Interviewer: The target is a bacterial flavodoxin-like domain-containing protein, with this sequence: MNKVNIVYYTFTGNTLRMVKAFEKGLQEAGVPFKSYSVVELKNDDEAFDCEILALASPANQTEAIEKEYFQPFMKRNAERFKDKKIYLFGTFGWGTGLYMSHWIKEVEELGAKIVELPMACKGSPNSETKEKLQEIAKKIATM

The starting 65-residue minibinder is: QVRTFKTKREVAREGLKYEALLVSMSYRDGKIIFIYEREDGSRFPVAMKADEKTFQRLKREYGFQ

Where do they meet?

Designer: The binder's first helix and strands surround target Phe11 and Thr12. Nearby lie the target's Val39 and Glu40, its helical Leu16, Arg17 and Lys20, and its loop residues Gln61 and Trp94. All structures and outcomes here are computed predictions and may not reflect real binding.

Interviewer: What is the expected outcome of p.Arg9Tyr with p.Glu61Phe?

Designer: Probably much weaker binding. In the template, our best design so far, first-helix Arg9 and second-helix Glu61 hydrogen-bond to the backbone of target Val39 and Gln61, respectively. The aromatic variant has no reliable placement, and either change could be responsible.

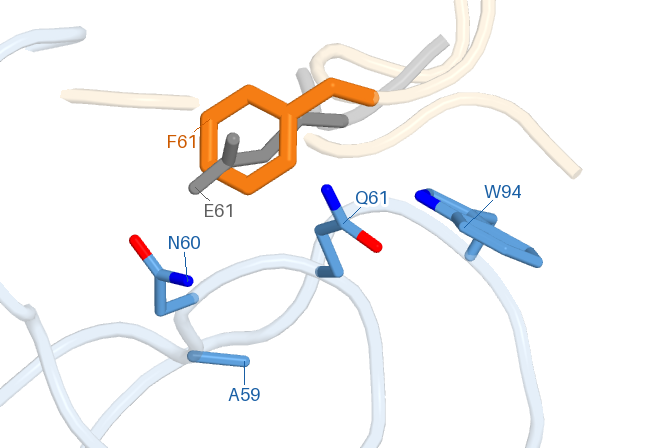
p.Glu61Phe overlaid on the earlier pose near target Gln61 and Trp94, with the old side chain gray, the new orange and target residues blue. Throughout, dashed lines are the polar contacts of just the one model drawn; the discussion ignores those that don't recur across predictions.

Interviewer: What consequence does p.Tyr62Phe have?

Designer: Predicted binding becomes stronger, so this is the new template. Both rings pack from the second helix against target Phe11 and Thr12. Dropping the hydroxyl may suit that largely nonpolar contact.

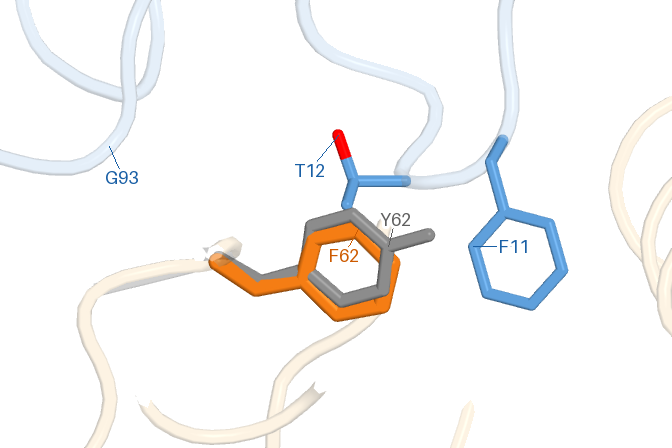
p.Tyr62Phe beside target Phe11 and Thr12.

Interviewer: Might p.Leu21Asp be expected to bind more poorly?

Designer: Yes, far more poorly. Leu21, on the first strand, rests against target Gly13, Asn14 and Arg17. With aspartate the pose becomes uncertain, and no contacts show why.

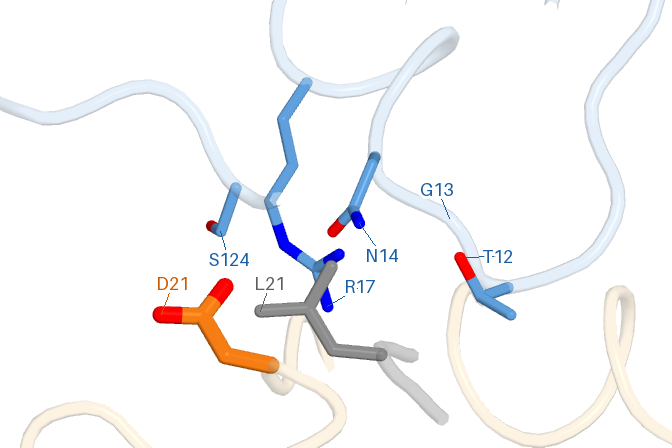
p.Leu21Asp near target Gly13, Asn14 and Arg17.

Interviewer: If you tried p.Arg9Ala, what would you anticipate?

Designer: A steep decline, with no dependable pose. Alanine cannot make Arg9's hydrogen bond to target Val39 and offers less packing, which may matter in this template.

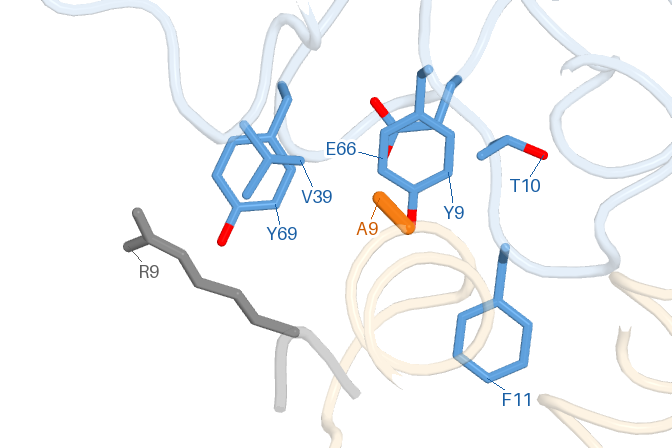
p.Arg9Ala overlaid on the earlier pose near target Val39 and Tyr69.

Interviewer: If we introduced p.Arg13His, should we expect improvement?

Designer: No, expect a large decline. First-helix Arg13 forms a salt bridge with target Glu40. Histidine is shorter and mostly neutral, perhaps explaining why the binder finds no settled position.

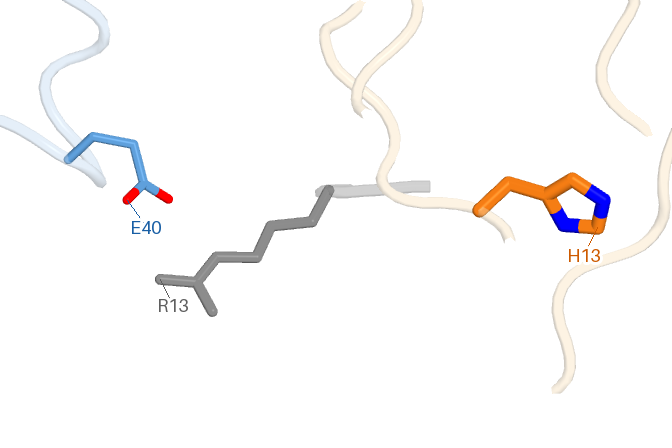
p.Arg13His overlaid on the earlier pose near target Glu40.

Interviewer: What is the expected outcome of p.Leu21Arg?

Designer: Probably unchanged binding, so the template stays. Arginine only grazes the target's Gly13, Asn14, Arg17 and their neighbours, suggesting that leucine's snug packing is dispensable.

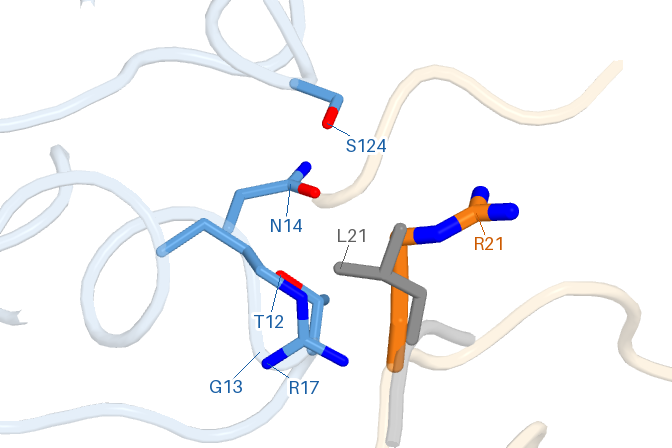
p.Leu21Arg near target Gly13, Asn14 and Arg17.

Interviewer: What follows from combining p.Arg9Ala and p.Leu21Asp?

Designer: Predicted binding strengthens, and both enter the template. Asp21 forms a salt bridge with target Arg17, while Ala9 keeps contact with target Tyr69. Binder Arg13 now meets target Val39, and binder Arg57 gains a backbone hydrogen bond to target Gln61. Each change alone is very damaging, so the benefit depends on the pair, perhaps through a small shift in seating.

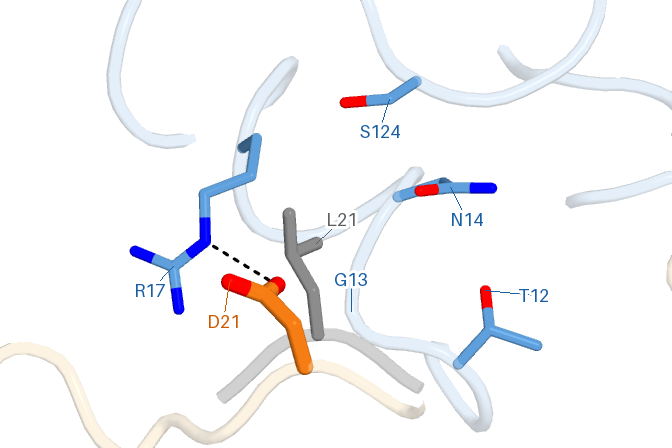
p.Leu21Asp beside target Arg17.

Interviewer: Might p.Lys8Leu with p.Phe62Tyr bind more poorly?

Designer: Yes, much poorer binding is expected. Both positions still touch target Phe11, but binder Arg57 and Glu61 lose hydrogen bonds to target Gln61. The restored hydroxyl may contribute, though the first-helix leucine could too.

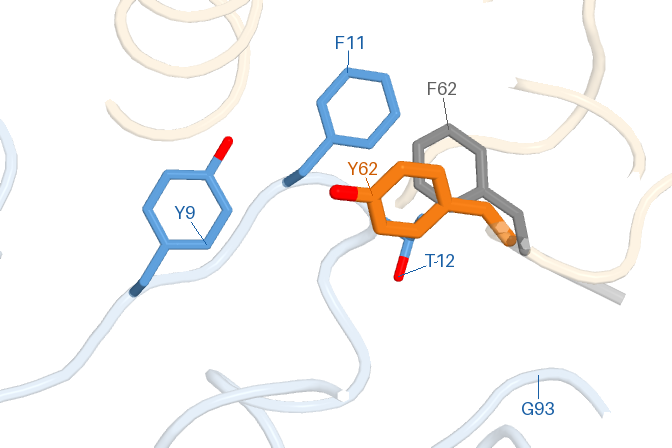
p.Phe62Tyr beside target Phe11 and Thr12.

Interviewer: What would you anticipate from p.Arg13His with p.Leu16Ile?

Designer: A sharp decline, without a credible pose. Arg13 now hydrogen-bonds to the backbone of target Val39, and binder Leu16 packs against the target's own Leu16. Histidine may lack the reach, and isoleucine's branching may disturb the first helix.

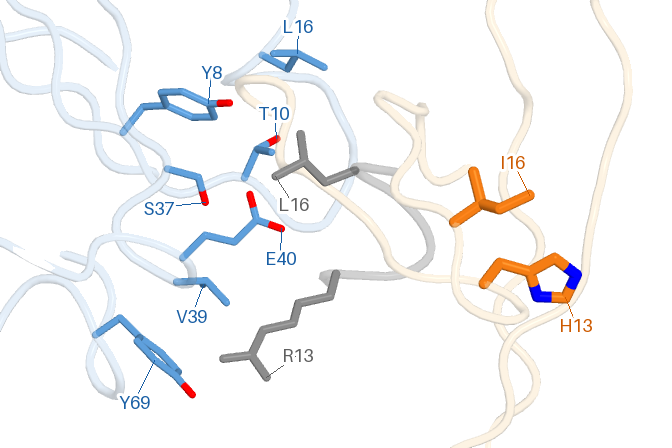
p.Leu16Ile and p.Arg13His overlaid on the earlier pose near target Leu16 and Val39.

Interviewer: Should we expect p.Lys8Pro with p.Glu19Asp to help?

Designer: No, expect much weaker binding and an uncertain placement. Lys8 lies against target Phe11, and loop residue Glu19 pairs with target Lys20. Proline could distort the helix, while aspartate shortens the acid's reach.

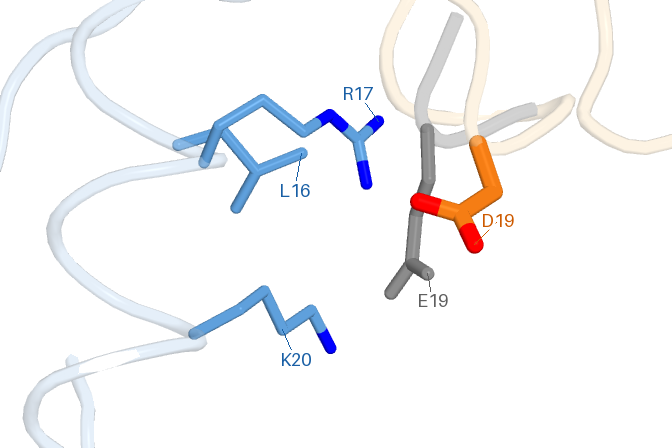
p.Glu19Asp near target Leu16, Arg17 and Lys20.

Interviewer: What is the likely outcome of p.Lys8Leu with p.Tyr36Trp?

Designer: Probably greatly diminished binding, with no clear docking. Second-strand Tyr36 hydrogen-bonds to the backbone of target Phe11, the residue Lys8 touches. Tryptophan is bulkier and lacks the hydroxyl, but its effect cannot be separated from leucine's.

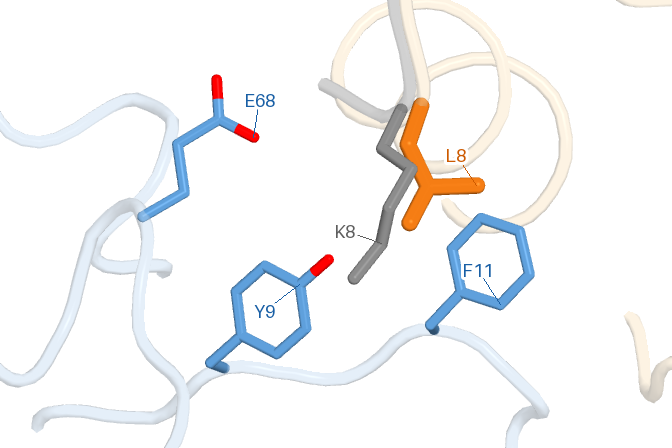
p.Lys8Leu near target Phe11 and Glu68.

Interviewer: What do p.Ala20Ser and p.Glu61Gln do together?

Designer: Predicted binding becomes far weaker. Loop residue Ala20 merely brushes target Thr12, Gly13 and Arg17, while Glu61 touches target Asn60 and hydrogen-bonds to target Gln61. The variant's pose is unresolved; swapping an acceptor oxygen for a donor at position 61 might be why.

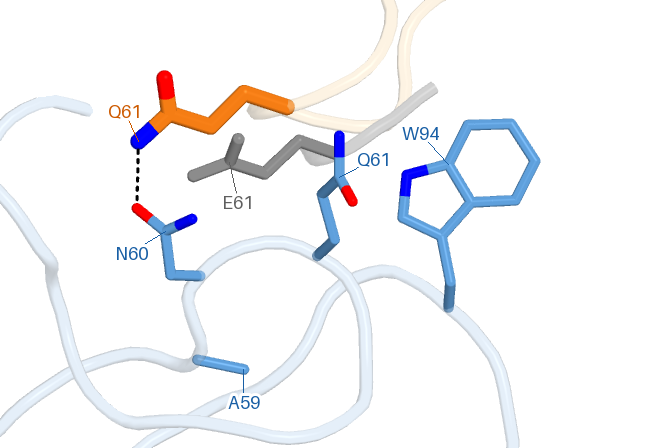
p.Glu61Gln near target Asn60 and Gln61.

Interviewer: Might p.Arg57Ala with p.Glu61Asp bind more poorly?

Designer: Yes, it should be far worse, and no trustworthy pose emerges. Both original residues hold target Gln61 from the second helix. Arg57 bonds through its backbone, but shortening the side chains could sacrifice its packing and Glu61's reach.

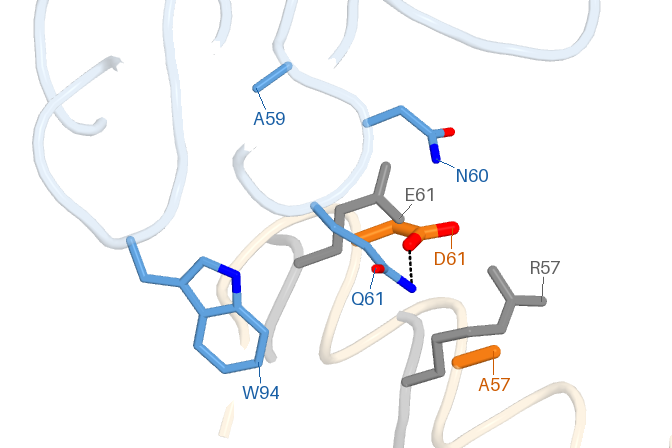
p.Glu61Asp and p.Arg57Ala near target Asn60 and Gln61.

Interviewer: What would you anticipate from p.Ala12Leu?

Designer: A large decline. First-helix Ala12 sits against target Phe11. Leucine also reaches target Tyr9 and Val39, and binder Lys8 gains a salt bridge with target Glu68. Yet binder Arg57 and Glu61 lose hydrogen bonds to target Gln61, suggesting that the bulk levers the second helix away.

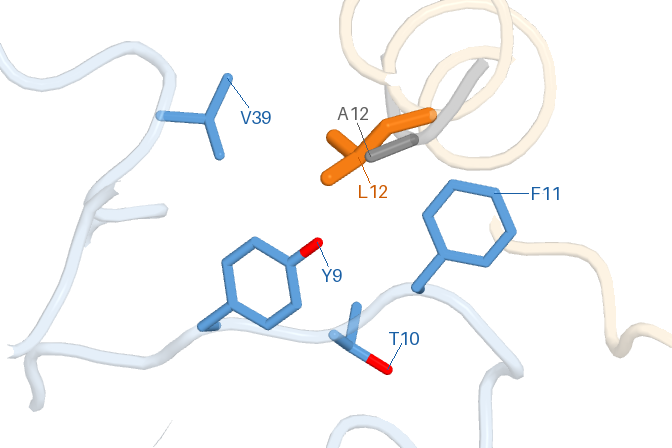
p.Ala12Leu among target Tyr9, Phe11 and Val39.

Interviewer: Should we expect improvement from p.Glu19Arg with p.Arg60Val?

Designer: No, expect a marked decline. Position 19 trades target Lys20 for a salt bridge with target Glu23 and loses its backbone bond to target Arg17. Second-helix Val60 gives up arginine's contact with target Trp94, and hydrogen bonds to target Gln61 disappear. Binder Glu39 picks up target Lys20, apparently without compensating.

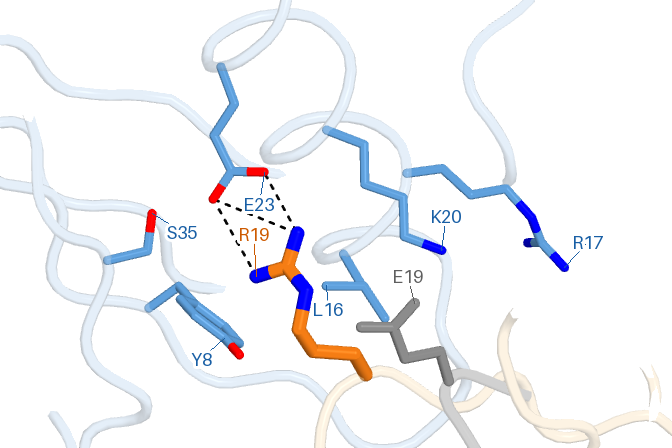
p.Glu19Arg near target Arg17, Lys20 and Glu23.

Interviewer: What is the expected outcome of p.Glu19Asp with p.Arg57Met?

Designer: Probably much weaker binding, with the placement in doubt. Aspartate may fall short of target Lys20, and methionine may sit differently against target Gln61. Neither change is isolated.

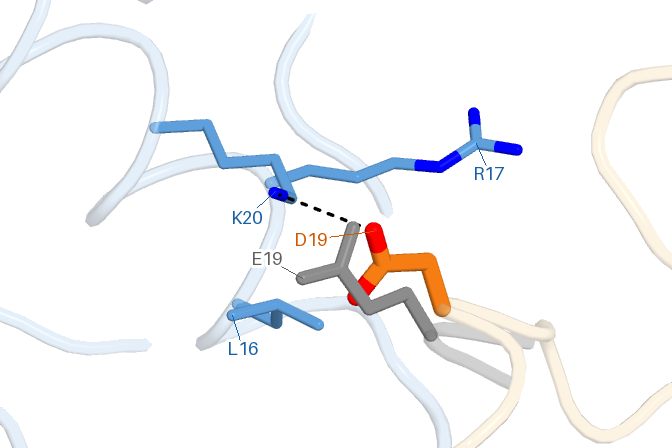
p.Glu19Asp near target Arg17 and Lys20.

Interviewer: What consequence does p.Arg13Val have?

Designer: Predicted binding falls steeply, and no stable pose appears. Valine's side chain cannot hydrogen-bond to the backbone of target Val39. As with histidine, the loss suggests a need for a long donor.

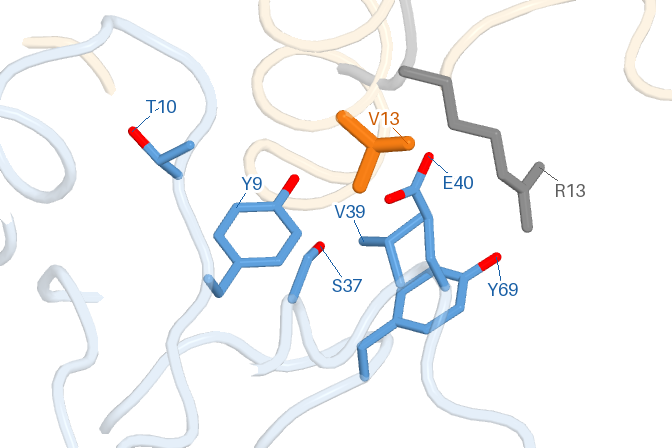
p.Arg13Val overlaid on the earlier pose near target Val39 and Glu40.

Interviewer: Might p.Gly15Ala with p.Lys49Pro bind more poorly?

Designer: No, it should bind far better, and both join the template. Neither original residue steadily touches the target. Ala15 just brushes target Phe11, third-strand Pro49 makes no steady contact, and binder Glu39 gains a salt bridge with target Arg17. Alanine may steady the first helix and proline may stiffen the backbone, but the contacts hardly explain so large a gain or divide the credit.

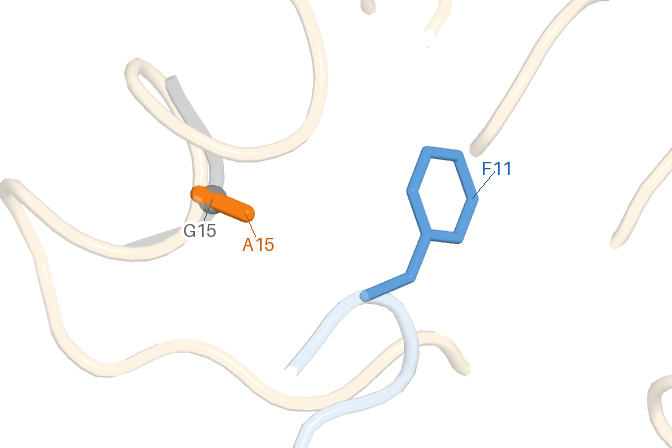
p.Gly15Ala beside target Phe11.

Interviewer: Which design is best overall?

Designer: That variant, carrying p.Arg9Ala, p.Gly15Ala, p.Leu21Asp, p.Lys49Pro and p.Tyr62Phe. It is confidently placed and predicted to bind far better than the start: QVRTFKTKAEVAREALKYEADLVSMSYRDGKIIFIYEREDGSRFPVAMPADEKTFQRLKREFGFQ

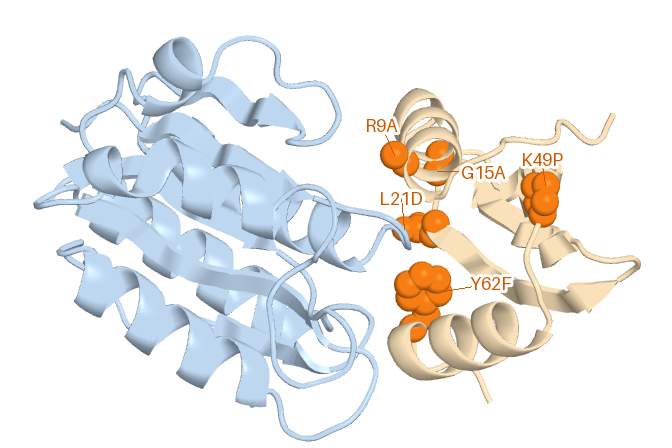
The final complex, with the target pale blue, the binder pale orange and changed side chains as orange spheres.

Interviewer: What does this target want from a binder?

Designer: The predictions favor enclosing target Phe11 with binder Lys8, Val11, a small Ala12, Phe34 and a hydroxyl-free Phe62. Binder Tyr36 and Leu22 hydrogen-bond to the backbone of target Phe11 and Thr12, and binder Leu16 supplies nonpolar packing.

Around that core, they favor a long donor, Arg13, toward target Val39, and acids at binder positions 19, 21 and 39 facing target Lys20 and Arg17. Asp21 helps only alongside Ala9. Binder Arg57, Arg60 and Glu61 hold target Gln61 and Trp94, and Ala15 with Pro49 is worth keeping.

Avoid bulk at binder position 12 and shorter residues at 13. Be wary of altering 8, 19, 57 or 61, although those changes come only in pairs. Added contacts can accompany worse predicted binding when the hold on target Gln61 slips.